User: The target is a DUF2949 domain-containing protein from Cyanobacteriota.

Target sequence: MRAPTQNELIRFIDQEIDISPDSLAMAIRQSQTSLGSLPMILWQYGLVNLNQLEKIFVWLEDFDTI

Starting antibody Fv, each chain numbered sequentially: VH: QVQLVESGGGVVQPGRSLRLSCAASGFTVSVYKMHWVRQAPGKGLEWVAVIKPDGSEKYYADSVKGRFTISRDNSKNTLYLQMNSLRAEDTAVYYCARILRASSLTSGVENIWGQGTMVTVSS VL: DIQMTQSPSTLSASVGDRVTITCRASQSVSTYLAWYQQKPGKAPKLLIYKASNLQSGVPLRFSGSGSGTEFTLTISSLQPDDFATYYCQQDYSLLTFGQGTKVEIK

Modelled complex:
Amino acid sequence: MRAPTQNELIRFIDQEIDISPDSLAMAIRQSQTSLGSLPMILWQYGLVNLNQLEKIFVWLEDFDTI
Amino acid sequence: QVQLVESGGGVVQPGRSLRLSCAASGFTVSVYKMHWVRQAPGKGLEWVAVIKPDGSEKYYADSVKGRFTISRDNSKNTLYLQMNSLRAEDTAVYYCARILRASSLTSGVENIWGQGTMVTVSS
Amino acid sequence: DIQMTQSPSTLSASVGDRVTITCRASQSVSTYLAWYQQKPGKAPKLLIYKASNLQSGVPLRFSGSGSGTEFTLTISSLQPDDFATYYCQQDYSLLTFGQGTKVEIK
């Protein structure tokens, strides 16, 4: 079982999470300069709500299952 | 808001081919693992096939392996099932579904099933 | 493939009865087990995920228990709306369904 790449995760968030392009772009830039993961950065900066964060984690867990 | 709609079912003779379509709305099919599940009249549910989000990995039930092909067209947000060399035992209602792993589900995320399309394989 | 065997195949019960359906896996599926309800002409509806968790909008009279190879769906007090066929489904390795249990209200 492999984790999705950063680009795969970004594509999921862009397609399936109702978040502004500017907020997503800022979180992506922050993820390049910090040790935090993209979902945690989105949460820490208040850019996603709990339901959206749960949707991201559900997708991450299901990603490479058969 | 989210919906799956199957089409392309019908009555066909054994040995013939049929292609089922599954149109998705309200979500992007290409980022999810997608399934076909069938149900013969008066019988239980039988999983048929799955396609992974990147589209490169596909898995099939032994009963259809080598005869059926799952695929998708991302530009149309549509999943397909190509069914070749059809047999009487393939007669069923065919559902497309977004089925997330049971351990992953929460109250805010749900599985999605279509209404199904009937395939009858009969002389 | 992991085979899922349900019992009973059919049961008749009265409104208010406690109904128990069991599902047995040919090998351990841990807690990767779901229960579905299906009514004629409709797609299956998820009731229970991860063996024991109630899906949103499902009445509290439904409960699930078990892990490994033995699982139970219980309806504590059968209602007229519960006339349906019930399926267990594992997703530990691929997907497989039990053969179904038809609950008839009489």

Model: All structures and binding outcomes here are computed predictions, not measurements.

User: The first trial mutates VH Tyr32 to Val. The tyrosine lies against target Phe12, Glu16 and Trp59 and hydrogen-bonds to Glu16. Is that bad news for binding?

Model: Yes, predicted binding suffers badly. The variant cannot be placed reliably on the target. Valine probably falls short of the aromatic patch, and it has no hydroxyl for Glu16.

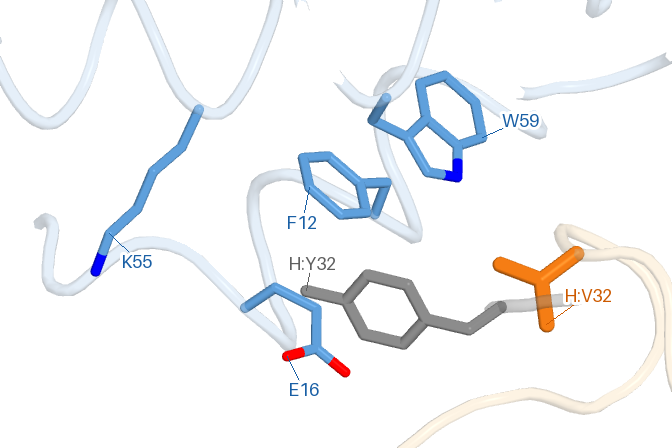
VH Tyr32 to Val beside target Phe12, Glu16 and Trp59, with the old side chain gray, the new one orange and target residues blue. Throughout, dashed lines are the polar contacts of just the one model drawn; some don't hold up in repeat predictions, and the text doesn't count them.

User: VH Lys33 forms a salt bridge with target Asp62 and a hydrogen bond with Thr65. True or false: Lys33 to Asp would cost some binding.

Model: True, much of the predicted binding is lost. Again no dependable pose emerges, probably because the charge reversal turns attraction to Asp62 into repulsion.

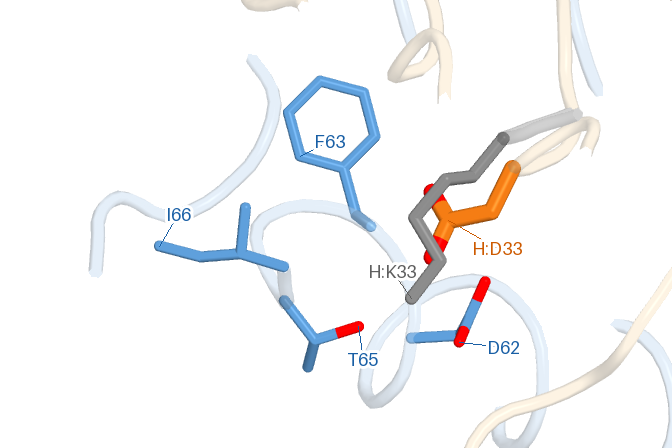
VH Lys33 to Asp, overlaid on the earlier design's pose, with target Asp62, Thr65 and Ile66.

User: VH Ile99, in CDR-H3, only grazes target Asp62. I claim the Ile99 to Val variant and the incumbent, the best design so far, bind about equally. True or false?

Model: True, about equally in the prediction, so the incumbent stays. Valine grazes Asp62 too, while VH Leu100 gains contact with target Val58 and VH Ser103 loses a hydrogen bond to target Glu61. A slightly smaller nonpolar side chain seems sufficient.

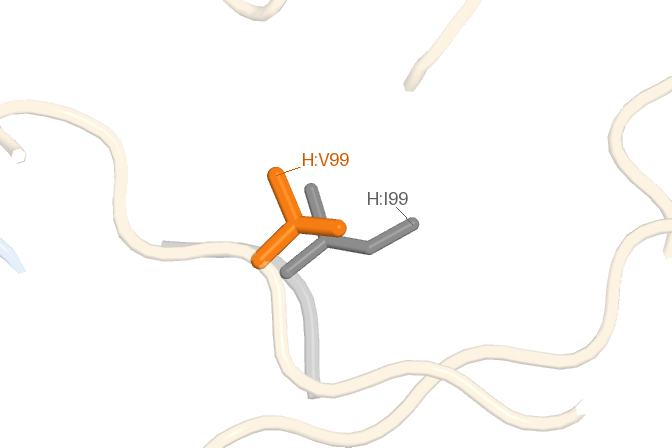
VH Ile99 to Val, with no target residue near enough to draw.

User: VH Val31 rests on target Arg11, Phe12 and Glu16, and its backbone hydrogen-bonds to Trp59. Does Val31 to Trp weaken or strengthen binding?

Model: Neither; predicted binding is steady. Tryptophan adds packing on target Gln15 and Trp59 and a hydrogen bond to Gln15. However, VH Thr28 loses its hold on Gln15 and VH Ser30 its bond to target Arg11, so gains and losses may cancel.

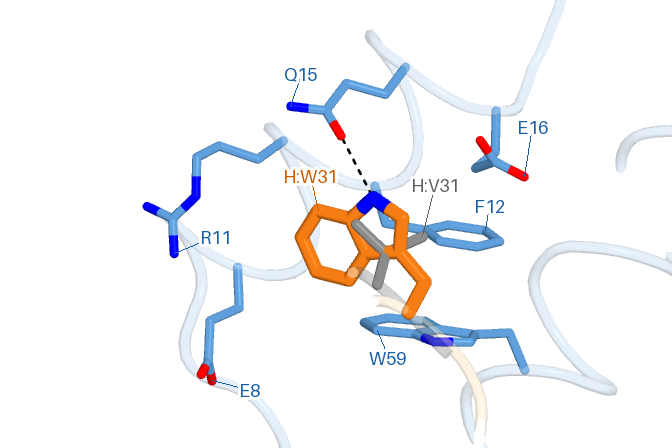
VH Val31 to Trp among target Arg11, Phe12, Gln15, Glu16 and Trp59.

User: From that same valine, with the same contacts, what is your best estimate for VH Val31 to Thr?

Model: It weakens binding, by this estimate. The backbone bond to target Trp59 survives, but the packing disappears, as do hydrogen bonds from VH Thr28 to target Gln15 and VH Ser103 to target Glu61. Threonine is about valine's size, so its polar hydroxyl is the likely problem.

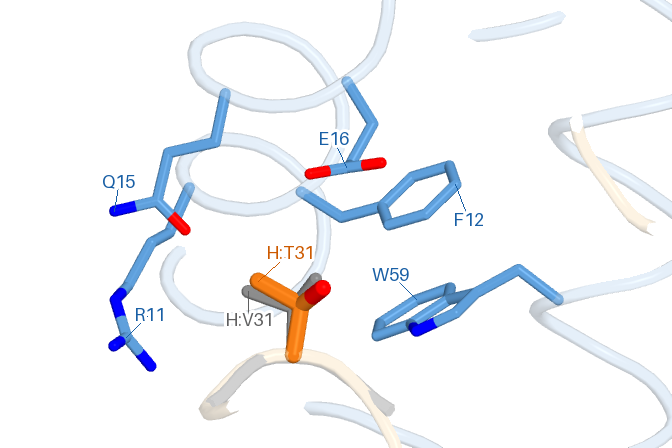
VH Val31 to Thr near target Arg11, Phe12, Glu16 and Trp59.

User: And is VH Val31 to Phe, on that same patch, bad news for binding?

Model: No, good news: predicted binding rises, and this variant becomes the incumbent. Phenylalanine keeps valine's contacts and also packs against target Gln15 and Trp59, although VH Thr28 and Ser30 let go of target Gln15 and Arg11. Tryptophan reaches the same residues without a gain, so the exact fit of the smaller, nonpolar ring may be what matters.

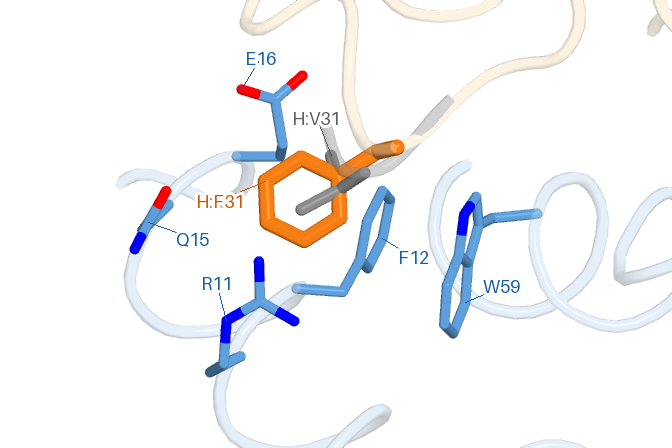
VH Val31 to Phe among target Arg11, Phe12, Gln15, Glu16 and Trp59.

User: In this incumbent, VH Tyr32 hydrogen-bonds to target Glu16 and leans on Trp59. True or false: Tyr32 to Glu would cost binding.

Model: True, and the predicted loss is large. Both contacts vanish, and the new carboxylate sits close to target Asp62, where like charges probably repel. Together with the valine result, this suggests a need for tyrosine's ring, its hydroxyl, or both.

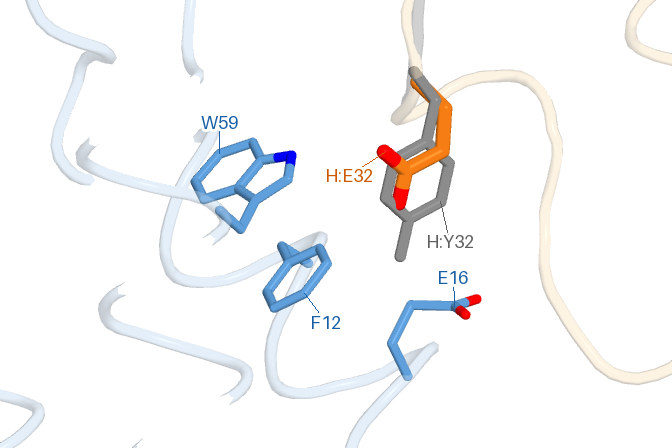
VH Tyr32 to Glu beside target Phe12, Glu16 and Trp59.

User: VH Asn111, in CDR-H3, has no consistent contact with the target. I claim Asn111 to Arg leaves binding about equal. True or false?

Model: False; the variant is predicted to bind better and becomes the incumbent, carrying Phe31 with it. Arginine makes no consistent contact either, but VH Tyr32 regains packing on target Phe12 and Glu16, and VH Lys52 bonds to the backbone of target Asp64. The effect looks indirect, perhaps through loop shape or added positive charge toward an acidic surface.

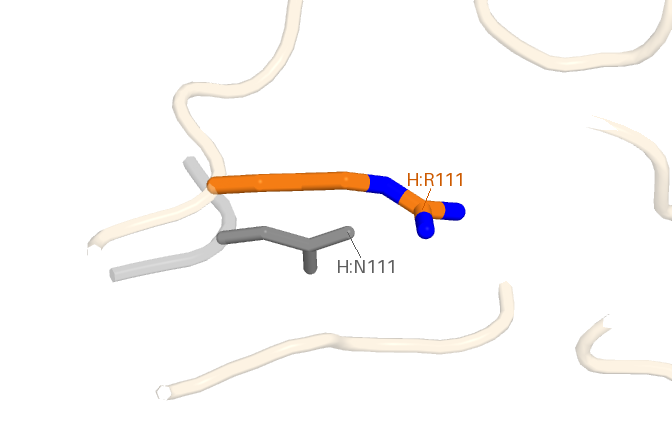
VH Asn111 to Arg, with no target residue near enough to draw.

User: VH Thr106 just brushes target Glu54. Does Thr106 to Ala weaken or strengthen binding?

Model: Neither; modelled binding holds, and the mutation is not kept. Alanine brushes target Glu54 and Val58, while VH Lys52 loses its bond to the target Asp64 backbone. This peripheral threonine apparently contributes little.

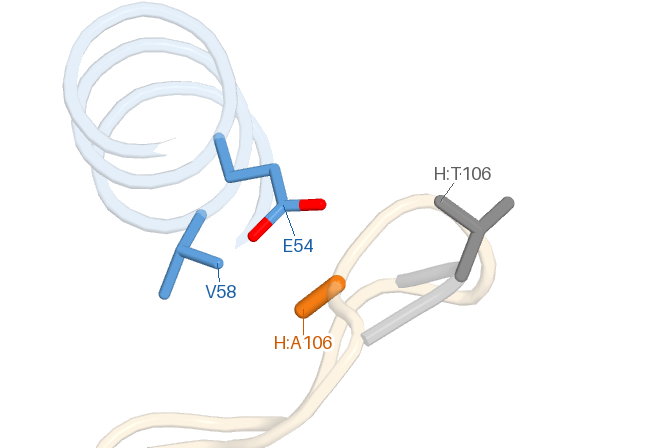
VH Thr106 to Ala near target Glu54 and Val58.

User: VH Leu100 sits against target Val58 and Asp62. Would you estimate that Leu100 to Arg strengthens, weakens or preserves binding?

Model: It weakens binding greatly, by this estimate. Arginine touches both residues but forms no salt bridge with Asp62, and VH Tyr32 comes off target Phe12 and Trp59. VH Asp54 pairs with target Arg2 but also nears the like-charged Glu8. A long, charged side chain probably disturbs the packing that leucine supports.

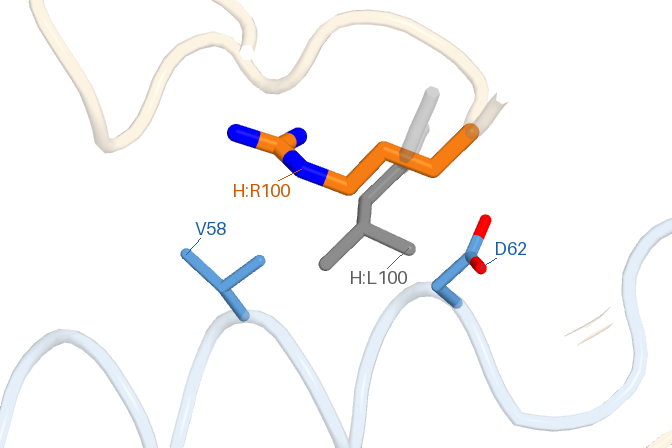
VH Leu100 to Arg against target Val58 and Asp62.

User: Back to VH Ile99, still barely in reach of target Asp62. Is Ile99 to Thr bad news?

Model: Yes, predicted binding drops sharply. Threonine has no lasting target contact, VH Tyr32 leaves target Trp59, and VH Ser103 loses a bond to target Glu61. VH Asp54 and Arg101 gain contacts with target Arg2 and Asp62, respectively. Since the similarly sized valine is tolerated, nonpolar character here may support the loop.

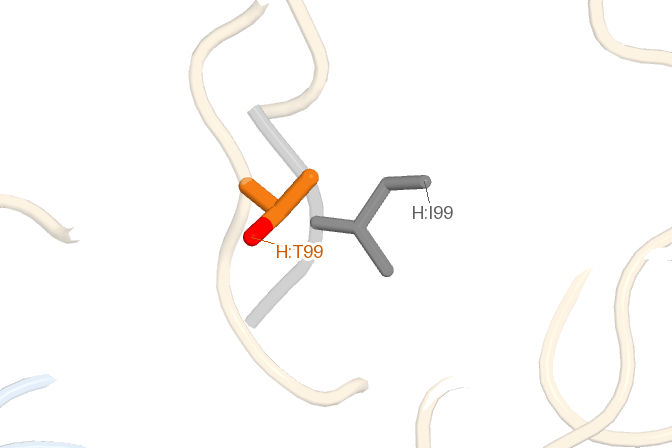
VH Ile99 to Thr, with no target residue near enough to draw.

User: VH Phe31 now covers target Arg11, Phe12, Gln15 and Glu16, with its backbone bonded to Trp59. True or false: Phe31 to Tyr would cost binding.

Model: True, by a wide predicted margin. Tyrosine keeps all the same contacts, so they don't explain the loss. Possibly the extra hydroxyl is crowded or lacks a partner.

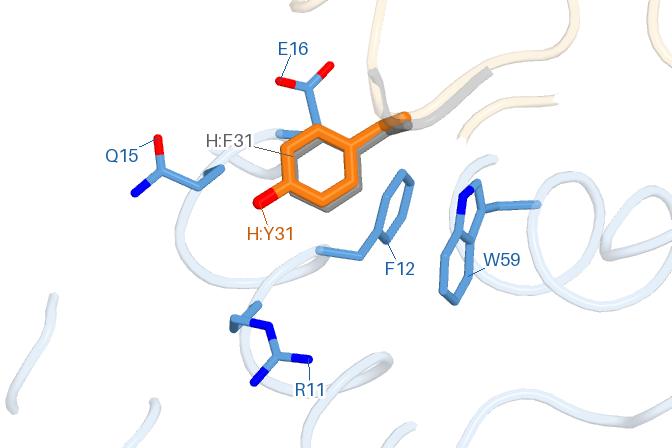
VH Phe31 to Tyr among target Arg11, Phe12, Gln15, Glu16 and Trp59.

User: Starting from that same ring, I claim VH Phe31 to Leu binds about as well as the incumbent. True or false?

Model: False; it is predicted to bind far worse. Leucine touches the same residues, and only the bond from VH Lys52 to the target Asp64 backbone is lost, which also happens harmlessly with Thr106 to Ala. The contacts leave this unexplained, though a flat ring may fit more closely than a branched chain.

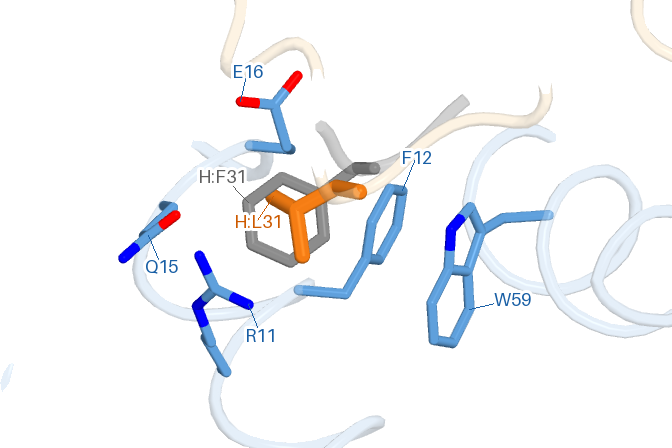
VH Phe31 to Leu among target Arg11, Phe12, Gln15, Glu16 and Trp59.

User: VH Ser103 hydrogen-bonds to target Glu61 through both backbone and side chain. Does Ser103 to Arg weaken or strengthen binding?

Model: Neither; predicted binding is level, so serine stays. Arginine keeps only the backbone bond and makes no salt bridge with Glu61, while VH Asp54 gains one with target Arg2. The serine hydroxyl seems dispensable.

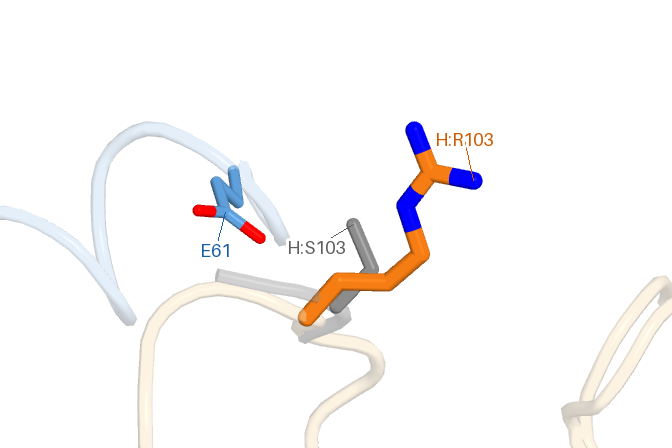
VH Ser103 to Arg beside target Glu61.

User: VH Lys52, in CDR-H2, forms a salt bridge with target Asp64, bonds to its backbone, and packs against it and Ile66. What is your estimate for Lys52 to Asn?

Model: Much weaker binding, by this estimate. Asparagine only skims target Ile66, VH Lys33 loses its packing there, and VH Glu57 ends up near the like-charged target Asp64. Lysine's reach and charge probably both secure the target's tail and buffer those two acids.

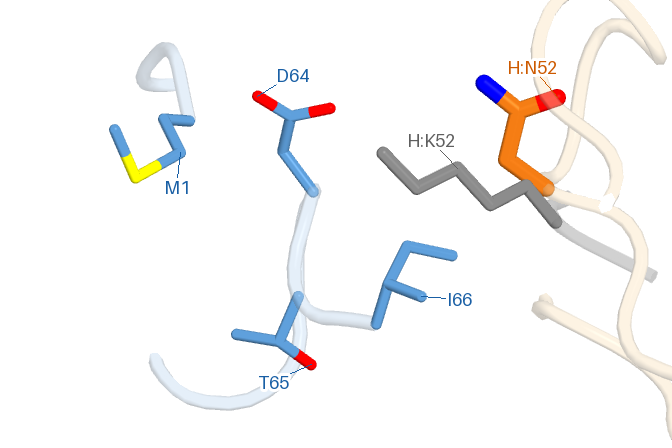
VH Lys52 to Asn near target Asp64, Thr65 and Ile66.

User: The backbone of VH Ser107 hydrogen-bonds to target Glu54. Is Ser107 to Gly bad news?

Model: Yes, predicted binding suffers. The bond persists and VH Thr106 gains packing on target Val58, so the contacts don't account for it. Glycine may make the loop too flexible.

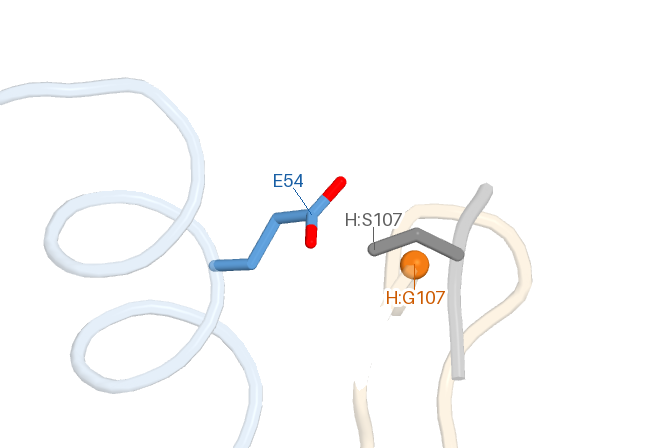
VH Ser107 to Gly beside target Glu54.

User: Which design comes out best overall?

Model: The one carrying VH Val31 to Phe and VH Asn111 to Arg. It is predicted to bind far better than the start, with moderate confidence in the modelled interface.

Its sequence: VH: QVQLVESGGGVVQPGRSLRLSCAASGFTVSFYKMHWVRQAPGKGLEWVAVIKPDGSEKYYADSVKGRFTISRDNSKNTLYLQMNSLRAEDTAVYYCARILRASSLTSGVERIWGQGTMVTVSS VL: DIQMTQSPSTLSASVGDRVTITCRASQSVSTYLAWYQQKPGKAPKLLIYKASNLQSGVPLRFSGSGSGTEFTLTISSLQPDDFATYYCQQDYSLLTFGQGTKVEIK

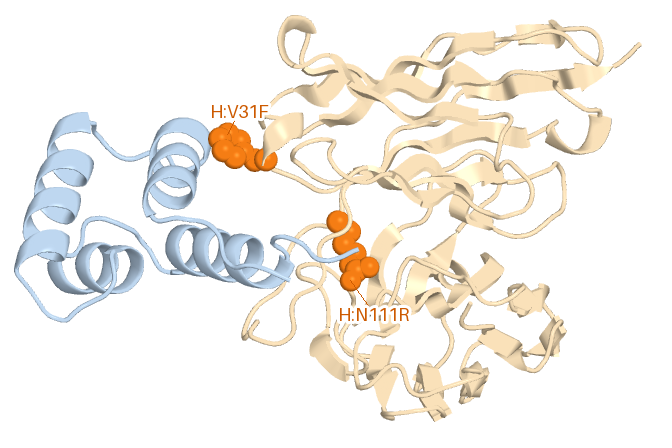
The final complex, target pale blue and binder pale orange, with the side chains of VH Phe31 and Arg111 as orange spheres.

User: So what does this target want from a binder?

Model: The predictions favor two aromatic residues on the helical patch formed by target Arg11, Phe12, Gln15, Glu16 and Trp59: specifically phenylalanine at VH 31, and tyrosine at VH 32. They favor lysines at VH 33 and 52, opposite target Asp62 and Asp64. VH Tyr59 and VL Leu94 also hold target Ile66, though neither is tested.

In CDR-H3, they favor isoleucine or valine at VH 99, leucine at 100 against target Val58, serine at 107 and arginine at 111, while 103 and 106 tolerate the changes tried.

They argue against acids near target Asp62, shortening and neutralizing VH Lys52, hydroxyl-bearing side chains at VH 31 or 99, leucine at 31 and glycine at 107. Positive charge also needs the right place: despite the acidic surface, arginine is predicted to help at VH 111, change little at 103 and hurt badly at 100.